# Minibinder variants against an MPN domain-containing protein

The target was an MPN domain-containing protein from unclassified Betaproteobacteria.

Target sequence: MTVRLPRNLRHALEAWAREDYPQEACGVLIGRQTGTEVAISDVVRGRNLNTERAPDRFELDPQDLLRAEERALSLGLDVVGIWHTHPDHPARPSETDRAHAWEAWIYLIVPVRKDEVGEPRAWRLNRNGFAEKELKS

Starting binder: MRRRRRRIYFTADAFELILELIELRRQLREIMENGDYSEEEVEELRRREDEARRRVRRYLEEMR

A model of the two together, with the target as the first chain:
Amino acid sequence: MTVRLPRNLRHALEAWAREDYPQEACGVLIGRQTGTEVAISDVVRGRNLNTERAPDRFELDPQDLLRAEERALSLGLDVVGIWHTHPDHPARPSETDRAHAWEAWIYLIVPVRKDEVGEPRAWRLNRNGFAEKELKS
Amino acid sequence: MRRRRRRIYFTADAFELILELIELRRQLREIMENGDYSEEEVEELRRREDEARRRVRRYLEEMR
Repeated sequence: MTVRLPRNLRHALEAWAREDYPQEACGVLIGRQTGTEVAISDVVRGRNLNTERAPDRFELDPQDLLRAEERALSLGLDVVGIWHTHPDHPARPSETDRAHAWEAWIYLIVPVRKDEVGEPRAWRLNRNGFAEKELKS
Repeated sequence: MRRRRRRIYFTADAFELILELIELRRQLREIMENGDYSEEEVEELRRREDEARRRVRRYLEEMR
């Protein structure tokens, strides 16, 4: 399975990652799965309700998920997953992410450091855990 | 014997309601695109979608 993330959307995620660093940023992915490809057509910036330093997780505001779903509907598209940033950590799902993931969705993780946004990586949960997916523009 | 889907994020029960709405919309789109449906199937899924949407809005308004 391949995930397509257009460059302009990648640039938006990078900008939001920089703005929110060192806080985790998060949001919603809008697009469509066709066969073995998930094409991302829009990204929605959400609010991370977890503003404290512990625990090791983000908490996407449900109103932002609903807003993204309504946008997807108006575009004739679907919610296809979630994106979030990893301040000072690799773009790999944590054990907490694995325990609470939704099997149908793509998880796009953007690693970010004080002076640099790293390469995003895409993941999908299956019954054996998270599997990395090829990410293309 | 029921398996509850795990939540990615520890949010209010509204998150689960929204996931149900999203799934109903995906199902409706899929059957209509595949052409394997009756008018009755579409009407039932649309009714469930409308009900799910109203439950989501009501729940979120109560949280405000």

Every structure and outcome here reflects a computed view of the interface, not a laboratory measurement.

## R25H

The R25H mutation greatly enhanced predicted affinity and gave the new incumbent. On binder helix 1, R25 had formed a salt bridge with target E69 and rested against L73. Histidine kept the L73 contact, added A72, and hydrogen-bonded to both E69 and the L77 backbone. Its compact ring probably suited the space between these polar partners. On helix 2, binder R53 gained a salt bridge to target E69 and binder L60 reached target P62, although binder E49 approached the like-charged E69.

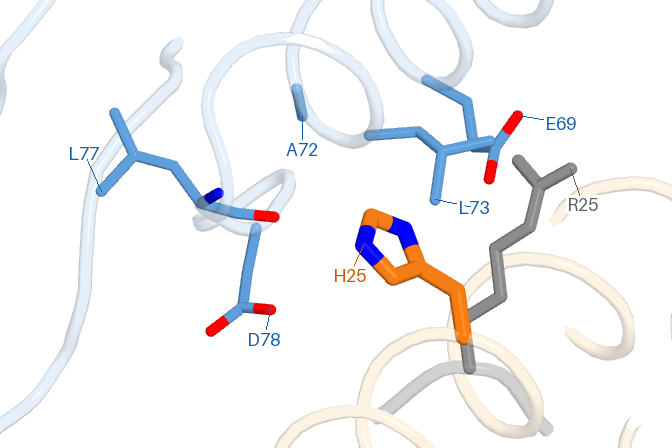
R25H beside target E69, A72, L73 and L77, with the old side chain gray, the new one orange and target residues blue. In every panel, a dashed line is a polar contact in that particular model; the text goes by what most predictions agree on, which may be fewer bonds.

## A14F + R29H

The binder received A14F + R29H, and predicted binding declined. Binder position 14 touched target P62 with either residue. H29 replaced arginine's salt bridge to target D78 with a hydrogen bond, while binder F15 lost target L65 and binder I18 lost P62. Either the missing charge or crowding by phenylalanine could have been responsible.

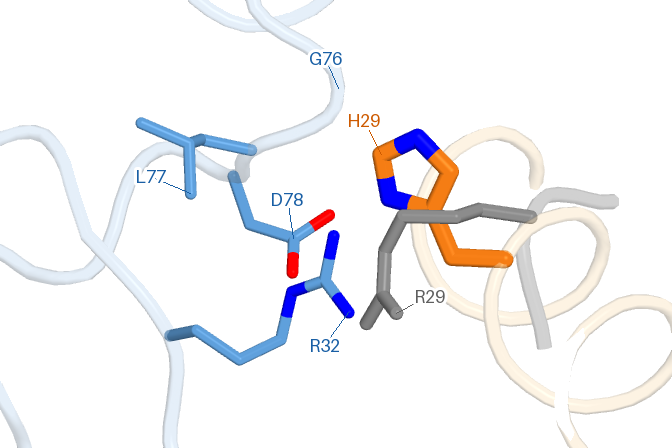
R29H with target R32, G76, L77 and D78.

## T11R + H25W

When the incumbent took on T11R + H25W, the result was a loss of modelled binding. Binder position 11 only grazed target E59 in both designs. W25 kept the hydrogen bond to the target's L77 backbone and added one to D78, but gave up E69 and A72, suggesting that the larger ring fitted this site less well.

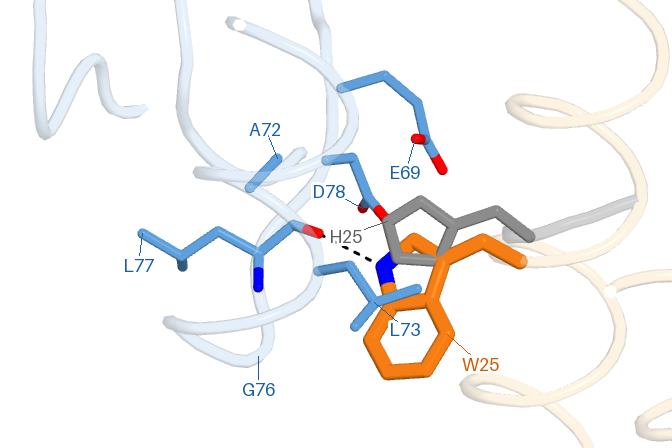
H25W with target E69, L73, G76, L77 and D78.

## F15M + L19Y

With F15M + L19Y in place, predicted binding was about the same as for the incumbent, which was retained. M15 held target P62 and L65 but not target L60, and Y19 lay against target W102 and W105 as leucine had. These hydrophobic surfaces seemed to accept different shapes. Binder H25 lost target A72 and the L77 backbone bond without an evident net cost.

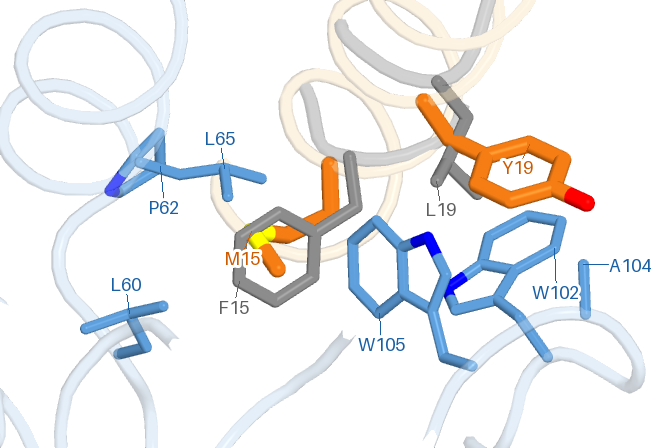
F15M + L19Y with target L60, P62, L65, W102 and W105.

## F15I + I18G + R57K + L60E

The F15I + I18G + R57K + L60E mutations sharply reduced predicted affinity, and no reliable bound structure emerged. In the incumbent, binder F15, I18 and L60 had covered the hydrophobic patch around target P62, L65 and L66, and binder R57 had paired with target E70. Glycine removes packing and weakens helices, and glutamate is costly to bury, so both were plausible causes.

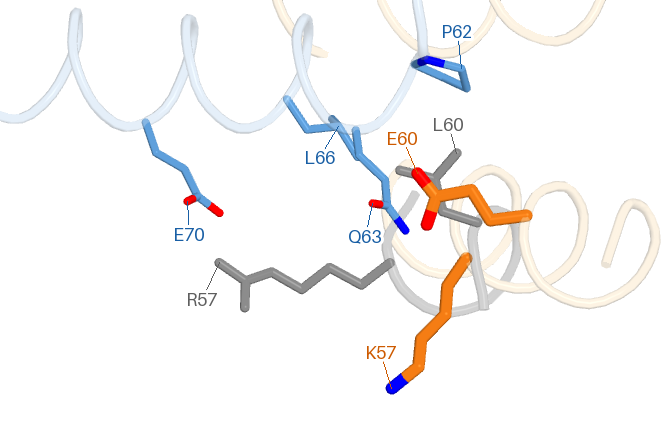
R57K + L60E with target P62, Q63, L66 and E70.

## T11R + A14L + H25Y + R53N

Introducing T11R + A14L + H25Y + R53N led to a steep decline in computed binding. This variant could not be placed on the target with confidence, so its contacts were unknown. It replaced the hydrogen-bonding H25, removed binder R53's salt bridges to target E69 and E70, and added bulk beside target P62. No single mutation could be blamed.

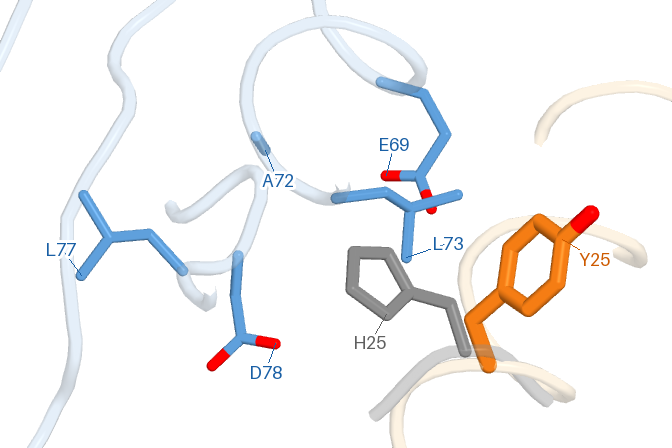
H25Y with target E69, A72, L73 and L77.

## L19V + L60F

Once the binder took on L19V + L60F, predicted binding improved, and this variant became the incumbent. V19 still met target W102 and W105, and F60 still covered target P62, Q63 and L66. The pose shifted, bringing binder H25 into packing contact with target E69, which lost its salt bridge to binder R53. A snugger hydrophobic fit may explain the gain, but neither mutation was tested alone.

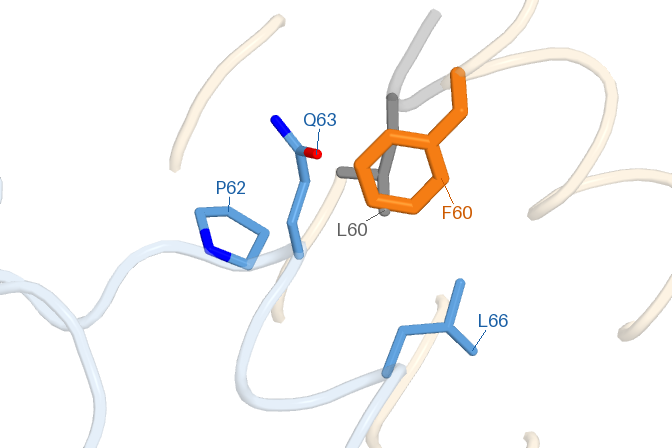
L60F with target P62, Q63 and L66.

## I8K

With I8K in place, expected binding roughly matched that of the incumbent, which stayed. Binder I8 had contacted target H100, A101 and Y107 in the starting design, but by now it had no consistent partner, and lysine found none either.

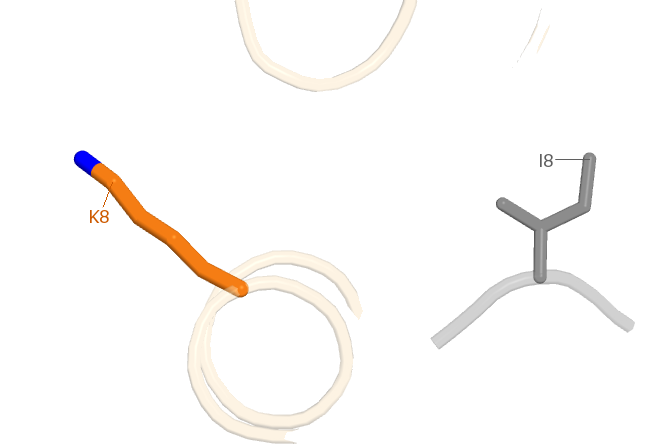
I8K, with the old binder laid onto the new pose and no target residue close enough to draw.

## R29Q

The R29Q mutation reduced predicted affinity. Binder R29 had formed a salt bridge with target D78 and lain against target R32 despite their like charges. The shorter, neutral glutamine only brushed R32, G76 and D78. This single change suggested that arginine's reach and ion pairing outweighed the nearby repulsion.

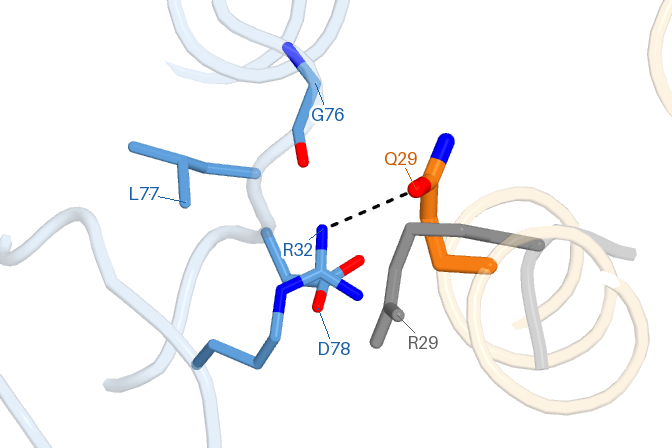
R29Q with target R32, G76, L77 and D78.

## I8K + T11Q + F15M + E16R

The binder was given I8K + T11Q + F15M + E16R, and the outcome was improved predicted binding, so all four were carried forward. Q11 settled against target P62, which threonine had only skimmed. M15 contacted target P62 and L65, whereas phenylalanine had met target L60, L65, W102 and W105. R16 touched target W102 less than glutamate had, and K8 remained unengaged. Fuller coverage of P62 was a possible explanation, though the credit could not be divided.

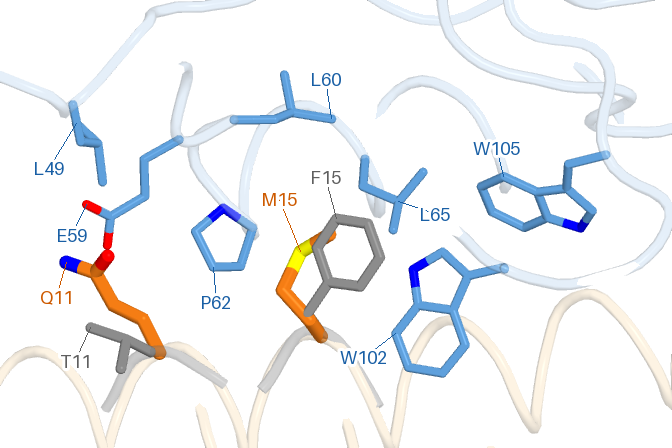
T11Q + F15M with target E59, L60, P62, L65, W102 and W105.

## N34S

Taking on N34S left modelled binding essentially unchanged, and the mutation was not kept. Neither asparagine nor serine made lasting contact with the target from this helix 1 position.

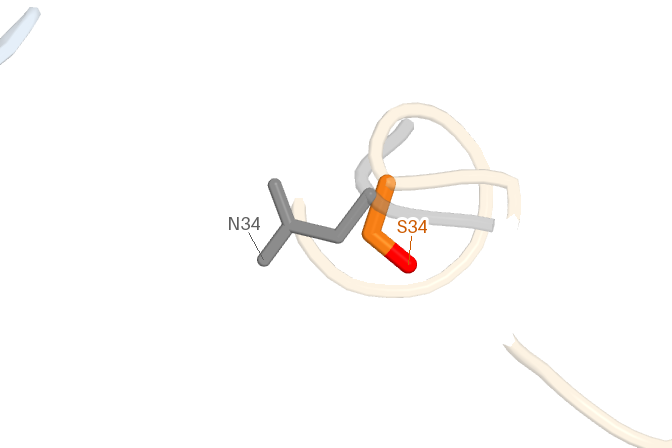
N34S, with no target residue near enough to show.

## I18L + V19M + R26I + E33Y

With I18L + V19M + R26I + E33Y, predicted binding was far weaker than for the incumbent. Binder L18 and M19 kept their predecessors' hydrophobic partners. However, I26 lost arginine's contact with target D78, Y33 lost the salt bridge to target R32, and binder H25 lost its packing against target E69 and its L77 backbone bond. Disruption of this polar region seemed the likelier cause.

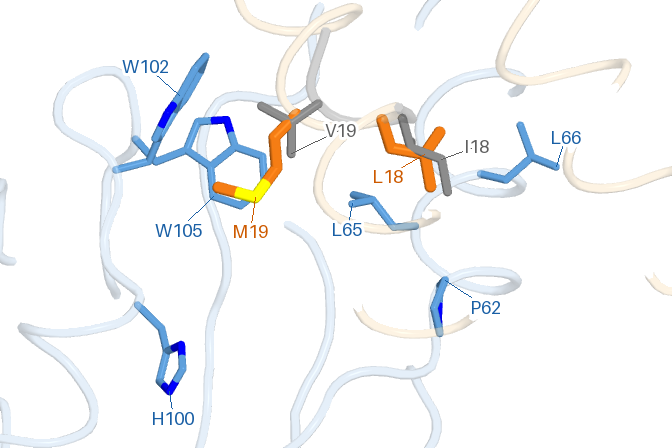
I18L + V19M with target P62, L65, L66, W102 and W105.

## R29Q + F60Q

The R29Q + F60Q pair greatly lowered computed affinity. Q29 again lacked the salt bridge to target D78, and Q60 retained target L66 but not P62 or Q63. Binder H25 and R26 also lost their contacts with target L77 and D78, respectively. The drop exceeded that for R29Q alone on an earlier incumbent, suggesting that hydrophobic cover from binder position 60 mattered too.

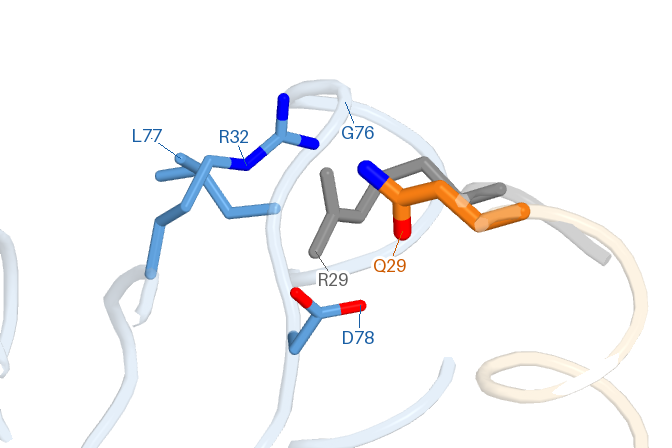
R29Q beside target R32, G76, L77 and D78.

## Q11D + I22V + R26L + R29E

After Q11D + I22V + R26L + R29E was introduced, predicted binding declined. D11 nearly lost target P62, the smaller V22 no longer reached target L65, and L26 stayed against target D78. E29 gained a salt bridge to target R32 but put negative charge beside D78, so the reversal may have partly compensated for itself. Binder H25 also lost target E69 and L73.

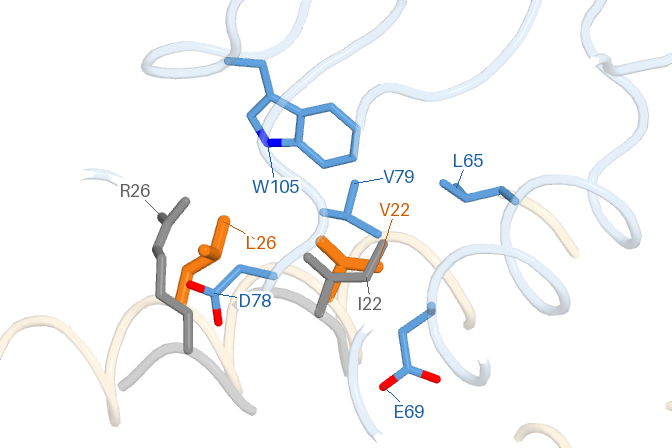
I22V + R26L with target L65, E69, D78, V79 and W105.

## R4N

When the binder took on R4N, no appreciable change in binding was predicted, and the incumbent stood. Neither side chain engaged the target consistently from this site near the binder's N terminus.

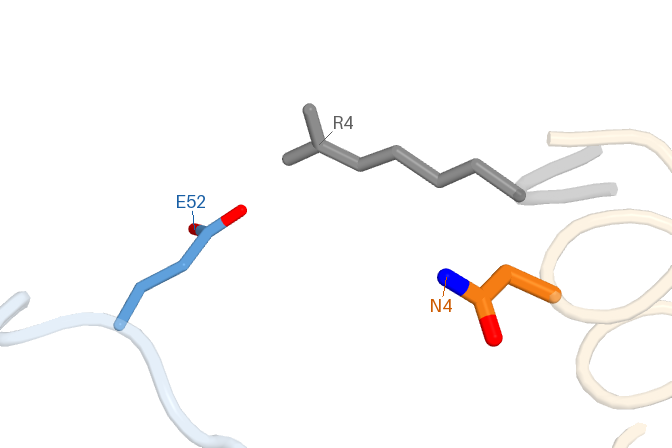
R4N with target E52.

## R16I

With R16I in place, modelled binding was about level with the incumbent's, and R16 stayed. Both side chains made only glancing contact with target W102. The earlier gain that included E16R therefore probably did not depend on arginine itself.

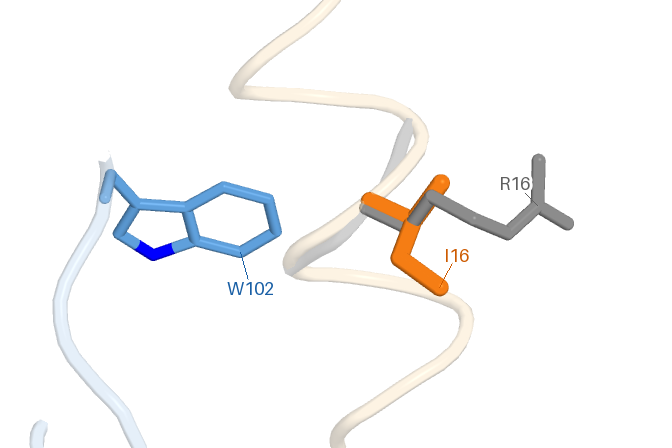
R16I with target W102.

## R26E + R29P

The R26E + R29P mutations strongly reduced predicted affinity. E26 placed negative charge against target D78, while P29 lost the salt bridge to it and probably distorted helix 1. Binder L21, H25 and E33 also lost interactions with target E69, L77 and R32, respectively, consistent with a disturbance spreading along the helix.

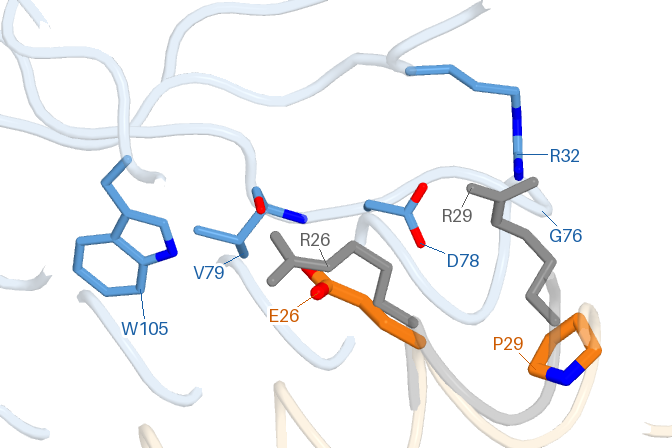
R26E + R29P with target R32, G76, D78 and V79.

## The final design and what the target wants

The best design carried I8K + T11Q + F15M + E16R + L19V + R25H + L60F. It was predicted to bind far better than the start, with a confidently modelled interface.

Final binder: MRRRRRRKYFQADAMRLIVELIELHRQLREIMENGDYSEEEVEELRRREDEARRRVRRYFEEMR

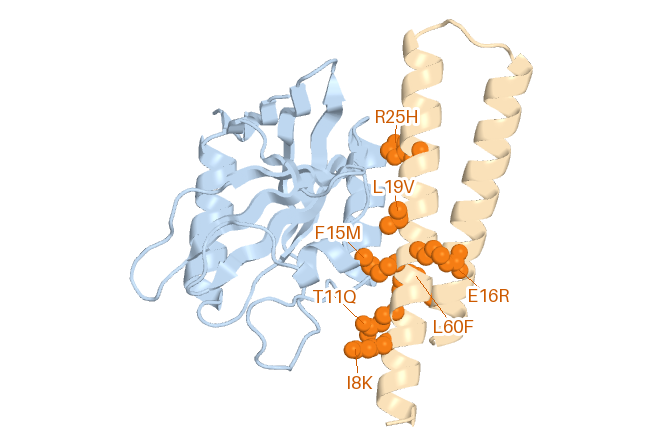
The final complex, with the target pale blue, the binder pale orange and side chains that differ from the start as orange spheres.

The predictions favored hydrophobic cover over target P62, L65 and L66, supplied by binder A14, M15, I18, I22, V56 and F60, with Q11 alongside P62. Binder V19 met target W102 and W105, and binder I22 also reached V79 and W105. Binder positions 15 and 19 accepted more than one hydrophobic shape.

In the polar region, they favored histidine at binder position 25, linking target E69 to the L77 backbone, and arginine at 29, paired with target D78. Single mutations supported both choices. Binder R26 beside target D78 and binder E33 opposite target R32 also appeared useful, though only combined mutations tested them. Single changes at binder positions 4, 8, 16 and 34 made little predicted difference.

The predictions argued against replacing binder R29. With less certainty, because these mutations came in groups, they also disfavored bulky residues at binder position 14, glycine at 18, larger aromatics at 25, an acid at 26, and polar or charged side chains at 60.